The target is a RimI-like enzyme from Bacteroidota, annotated as a ribosomal protein S18 acetylase. Its site is a stretch of helices and connecting loops, faced by two helices of a 74-residue minibinder.

Target sequence: MTEIVGYRKDWAPYFKQFNMDWLEKYFVAEAYDIEVLSNPEKYIMEKGGDIYFITEGGIPKGTVALMYNEYGELELTKMGVDESAQGKGYGNLLIQHCIEKAKEMGAKDLILYSNTKLSPAIHLYKKFGFSEVPVEKSEYARCNIKMIKNLL

Starting binder: SDLEDAEELFELVVYFLAKAFESAENNEISIEEFEERLEEFGKAIERKGTKEHKKKMKELMEKYRKKVEELKKQ

Predicted structure:
């Protein structure tokens, strides 16, 4: 049974591993990623964000986070799907879940940062109604795209 | 705990520095890009690491700076 559930402290290792996989694969890990992955409770949960997992039979297969930045903007970030579970539409389900949860949290907009070299993910975000906007200075040097979805 | 959080951070920094250097050796990132990451990770440990982590990190950064100089000679 496929199910999306919220954060569990004992699943922090899954959150870390699913994100380490793409950070390593694309050679894009930066210091802030490592800080967040080392302490998702401090950087995400305690600041009013949330972490979701998609599971098969109670086993985590992917994750995503909603994280507030220092300007109070709500960001969809840290999405990773286990390689064995890719091609099952789990990224789509996680993005849709984040949109629904962001609305429940009262957010007016949902943002994300990405890179032009990751075009399949950018194409997916556009299908969910995200639009490209000018990027300001980002906490991530790798990011040259900012996208926004109005939730009203 | 704070000590467990600092230990986790340090272990990940060591892991990703090794991967970044391998990527520089393989021309998957530039040497300059590796040097920037080395300094960023050093700052993260200076802010969040224990006294022991800071000492180990300074030694590790010196080791990588020497490796970078050797790589530039090739």

The site mixes nonpolar target residues, including M20, V28, A31 and I34, with charged ones such as K16, E24, E30, E35 and K42. All structures here are computed, so every effect on binding is a prediction, not a measurement. Each variant is made from the best design so far, called the incumbent, and compared with it.

Problem: What happens with L to V at position 12, on the binder's first helix, and F to K at position 41, on its second?

Solution: The pair is predicted to impair binding, and the variant cannot be placed reliably. Binder L12 lay against target K16, M20, I34 and S38, and binder F41 against target E30, A31 and I34. Shrinking one and charging the other probably weakens this nonpolar cover.

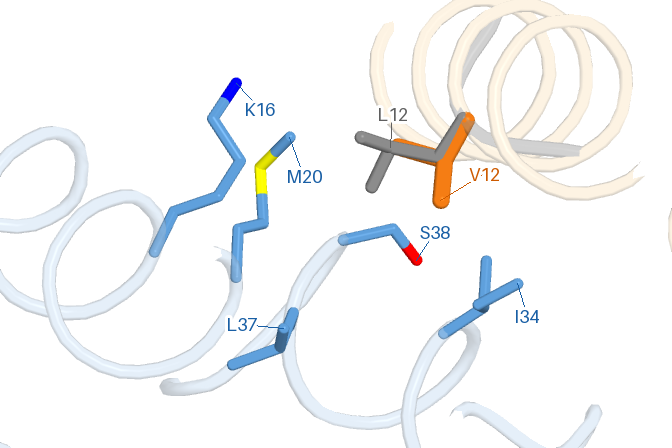
L to V at 12 on the earlier pose, with the old side chain gray, the new one orange, and target K16, M20, I34, L37 and S38 blue. Each close-up shows one of several predicted models, with close polar atoms joined by dashes; only those that persist from model to model count as bonds in the text.

Problem: How about D to E at position 5 and S to K at position 23, at opposite ends of the first helix?

Solution: This variant is expected to enhance affinity and becomes the incumbent. Binder E5 keeps the hydrogen bond to target N39 and adds a salt bridge to target K42. Position 23 trades contact with target F27 for a hydrogen bond to the backbone of target E24. Longer reach may help at either position.

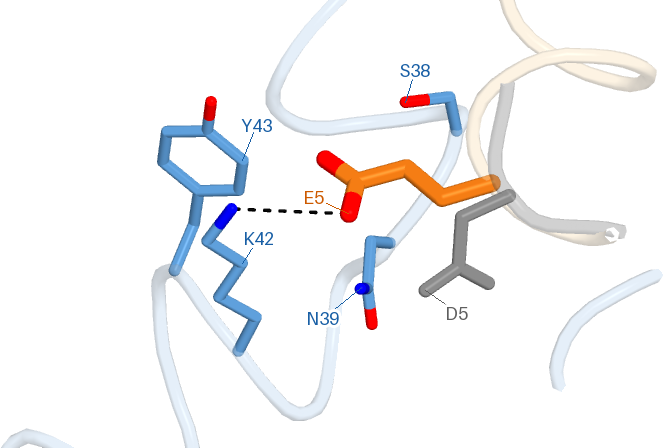
D to E at 5, beside target S38, N39, K42 and Y43.

Problem: What does E to W at position 40, on the second helix, do?

Solution: The calculation strongly disfavors it and finds no convincing pose. Although binder E40 sits near the like charge of target E30, it also hydrogen-bonds to the backbone of target A31. Bulky tryptophan may forfeit that bond and crowd the surface.

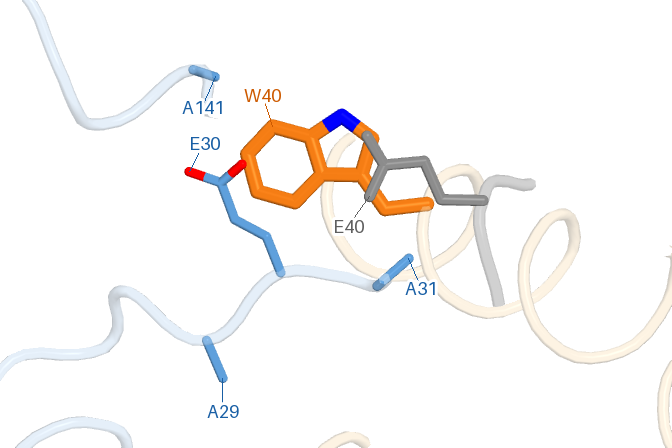
E to W at 40, near target A29, E30 and A31.

Problem: And L to H at position 9, on the first helix?

Solution: It is predicted to improve binding and is kept. Histidine still touches target I34 and E35 but gives up target S38, while binder K48 gains contact with target E35. These shifts do not clearly explain the gain.

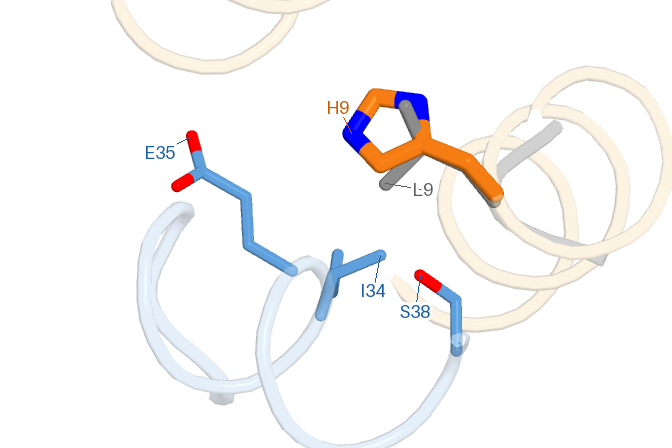
L to H at 9, with target I34, E35 and S38.

Problem: What follows from E to H at position 8 and E to L at position 40, one on each helix?

Solution: Affinity is expected to fall sharply, and no dependable complex emerges. Binder E8 formed a salt bridge with target K16, which histidine cannot reproduce, and leucine's side chain cannot hydrogen-bond to the backbone of target A31. Either loss could be responsible.

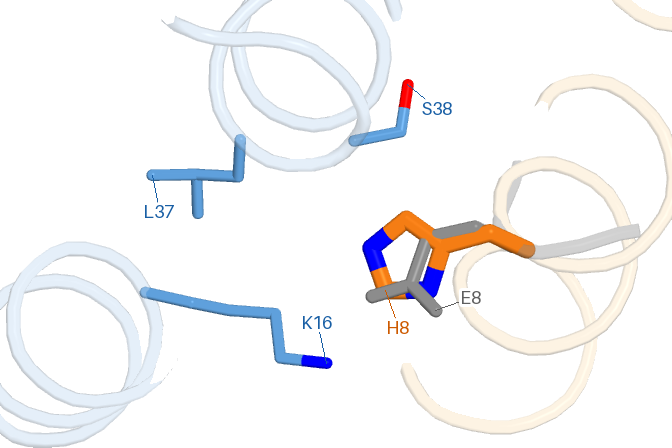
E to H at 8 on the earlier pose, with target K16, L37 and S38.

Problem: How does V to E at position 13, midway along the first helix, fare?

Solution: It is predicted to impair binding severely, leaving the binder's placement uncertain. The valine rested on target I34, and burying a carboxylate against that hydrocarbon side chain is probably costly.

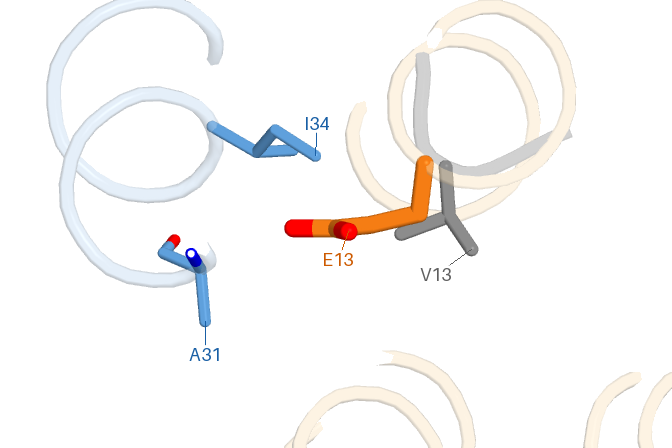
V to E at 13 on the earlier pose, with target A31 and I34.

Problem: What about V to A at position 13 together with A to L at position 44, on the second helix?

Solution: The calculation strongly favors this pair, and both edits carry forward. Binder A44 only grazed target A31, whereas leucine lies across target A31, I34 and E35. Binder A13 now just brushes target I34. The smaller residue may make room for the larger, but their contributions are not separated.

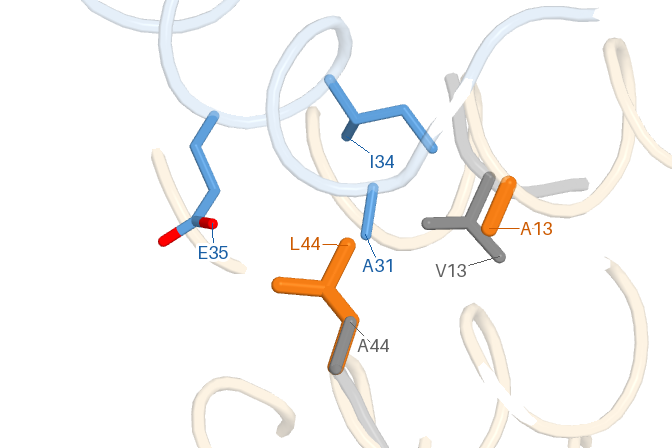
A to L at 44 and V to A at 13, with target A31, I34 and E35.

Problem: What comes of K to D at position 19, on the first helix, and F to I at position 41?

Solution: Together they are expected to reduce affinity greatly, with no trustworthy pose. Binder K19 lay against target E24, which aspartate would likely repel. Binder F41 spanned target A29, E30, A31 and I34, a surface that isoleucine may cover poorly.

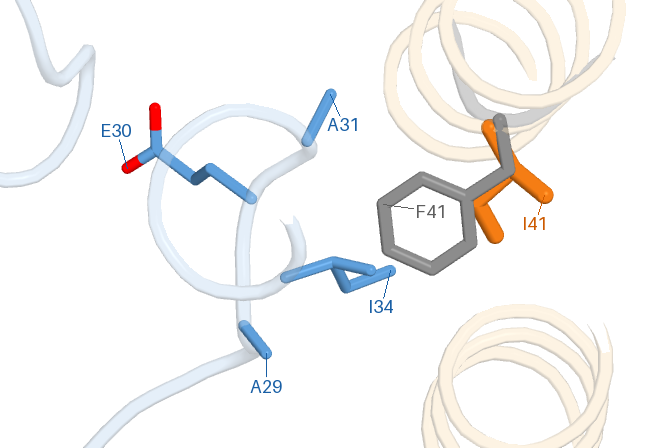
F to I at 41 on the earlier pose, with target A29, E30, A31 and I34.

Problem: What does F to K at position 41 do alone?

Solution: It is predicted to impair binding heavily, and the model settles on no clear arrangement. This time the effect belongs to position 41. A flexible, charged lysine seems a poor substitute for a flat ring over target A31 and I34.

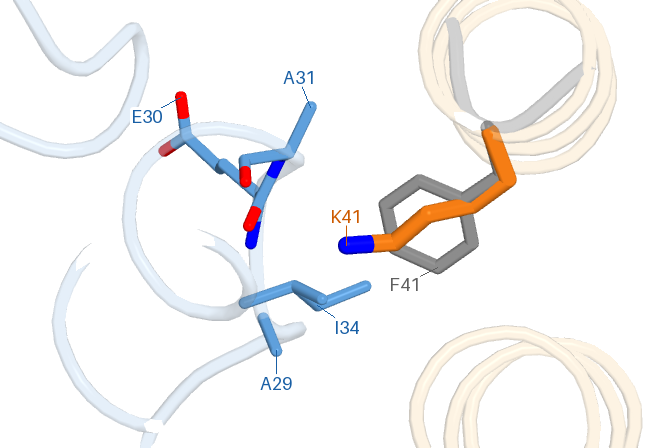
F to K at 41 on the earlier pose, with target A29, E30, A31 and I34.

Problem: How do L to Y at position 12 and K to N at position 48, on the second helix, fare?

Solution: They are strongly disfavored by the calculation. Tyrosine meets target K16, M20 and I34 as leucine did, but binder Y15 loses target M20 and binder F41 loses target A29, so the ring may displace its neighbors. Binder N48 removes a like charge near target K42 yet scarcely reaches target E35. Neither edit can be singled out.

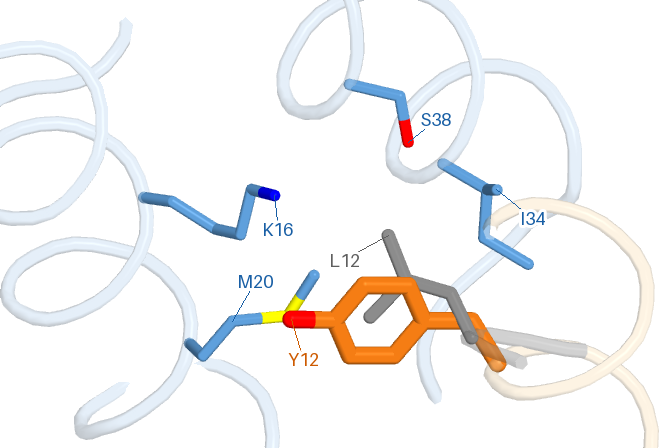
L to Y at 12, among target K16, M20, I34 and S38.

Problem: What is the effect of R to L at position 37, on the second helix?

Solution: It is expected to reduce affinity. Arginine touched target V28 and E30, while leucine keeps only V28, and binder E40 also loses its packing against target E30. A positive charge may be useful between these two acids.

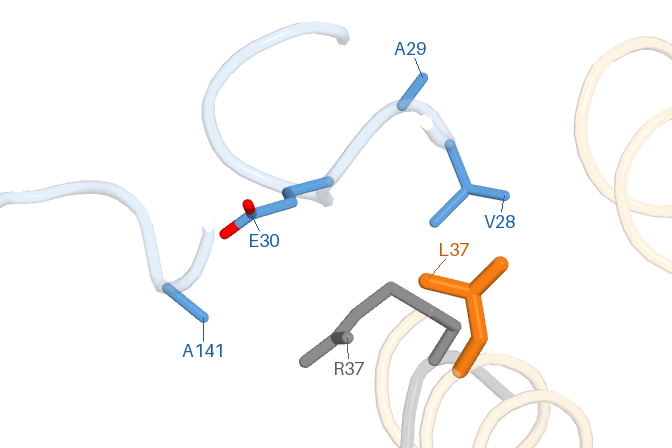
R to L at 37, near target V28, A29 and E30.

Problem: What about E to N at position 5 with E to F at position 8?

Solution: The pair is predicted to impair binding markedly, and the docking becomes unreliable. Binder E5 hydrogen-bonded to target N39, and binder E8 paired with target K16. Removing both acids probably spoils the charge match near target K16 and K42.

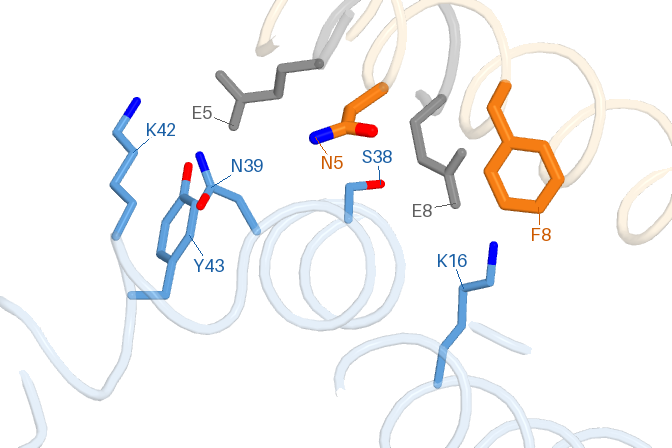
E to F at 8 and E to N at 5 on the earlier pose, with target K16, S38, N39 and K42.

Problem: What happens with R to K at position 47, on the second helix?

Solution: Predicted binding is essentially unchanged, so the incumbent stays. The arginine's salt bridge to target E35 disappears, but binder K48 forms one instead, which may compensate.

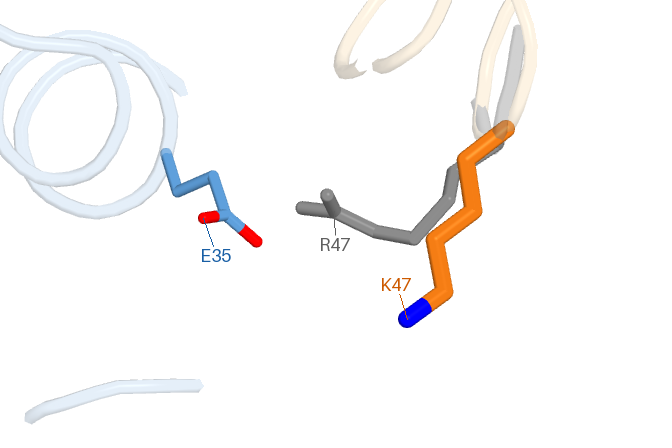
R to K at 47, with target E35.

Problem: How about K to Y at position 19 and L to E at position 44?

Solution: The calculation disfavors them by a wide margin and offers no firm pose. Tyrosine removes a positive charge beside target E24. Glutamate puts an acid where leucine covered target A31, I34 and the acidic E35. Both could plausibly hurt.

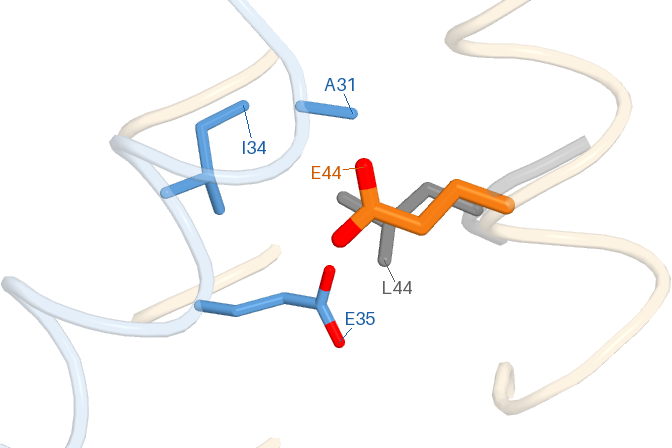
L to E at 44 on the earlier pose, with target A31, I34 and E35.

Problem: What do R to V at position 37 and F to W at position 41 do together?

Solution: They are expected to reduce affinity substantially. Tryptophan hydrogen-bonds to the backbone of target A29 and still covers target E30, A31 and I34, while valine loses target V28. On the other helix, binder E5, E8 and L12 lose packing against target N39, S38 and M20, respectively. The pair may tilt the binder, outweighing new contacts elsewhere.

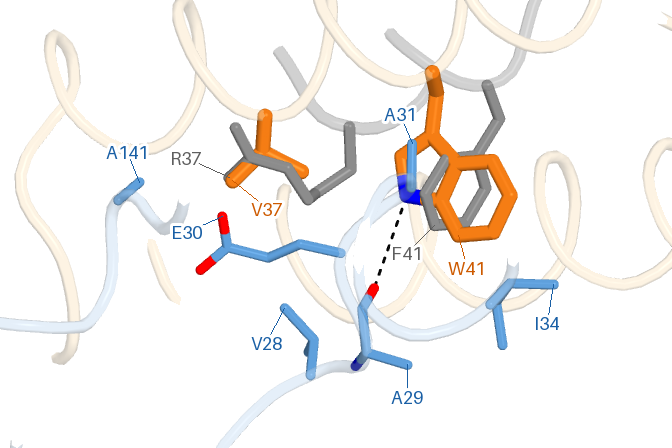
F to W at 41 and R to V at 37, with target V28, A29, E30, A31 and I34.

Problem: What follows from H to I at position 9?

Solution: It is predicted to improve binding, giving a new incumbent. Isoleucine keeps target I34 and lets go of target E35. Meanwhile binder L12 gains target L37 and S38, and binder E5 hydrogen-bonds to target Y43, so the benefit may lie in how the helix settles.

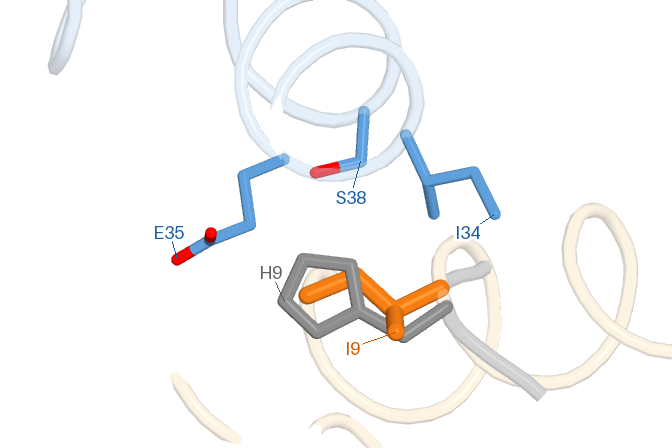
H to I at 9, with target I34, E35 and S38.

Problem: And I to S at position 9?

Solution: Expected affinity stays about level, and isoleucine is retained. Serine exchanges packing against target I34 for a hydrogen bond to target S38, apparently an even trade.

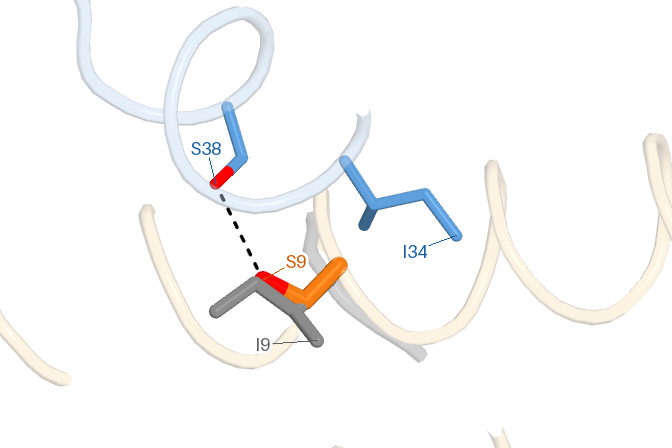
I to S at 9, with target I34 and S38.

The best design overall carries D to E at position 5, L to I at position 9, V to A at position 13, S to K at position 23 and A to L at position 44. It is predicted to bind far better than the start, with a confidently modeled interface.

Final binder: SDLEEAEEIFELAVYFLAKAFEKAENNEISIEEFEERLEEFGKLIERKGTKEHKKKMKELMEKYRKKVEELKKQ

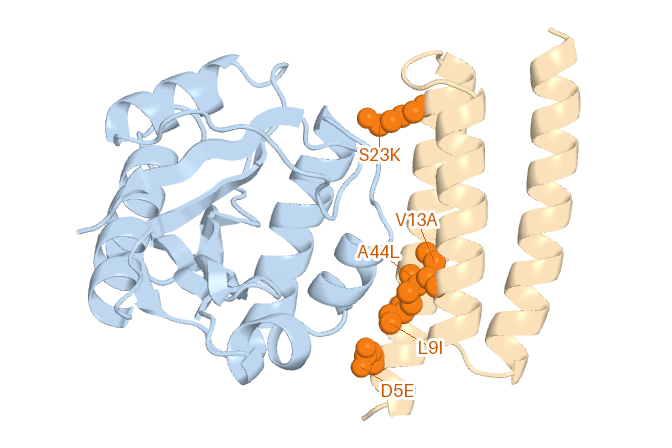
The final complex, with the target pale blue, the binder pale orange and side chains that differ from the start as orange spheres.

The predictions favor a nonpolar center over target M20, A31 and I34, supplied by binder L12, F16, F41 and L44, with a small alanine at 13 accompanying L44. Phenylalanine is preferred at 41 in every comparison, although only lysine is tested there alone. Position 9 is more permissive, accepting isoleucine or serine.

Around that center, they favor matched polar partners: binder E5 with target N39, K42 and Y43, binder E8 with target K16, binder K19 with target E24, binder R37 beside target E30, and a basic residue near target E35. Binder K23 and E40 add hydrogen bonds to the target's backbone. They disfavor variants that put charge into the center at 13, 41 or 44, resize the side chains at 12 or 41, or strip away the acids at 8 and 40.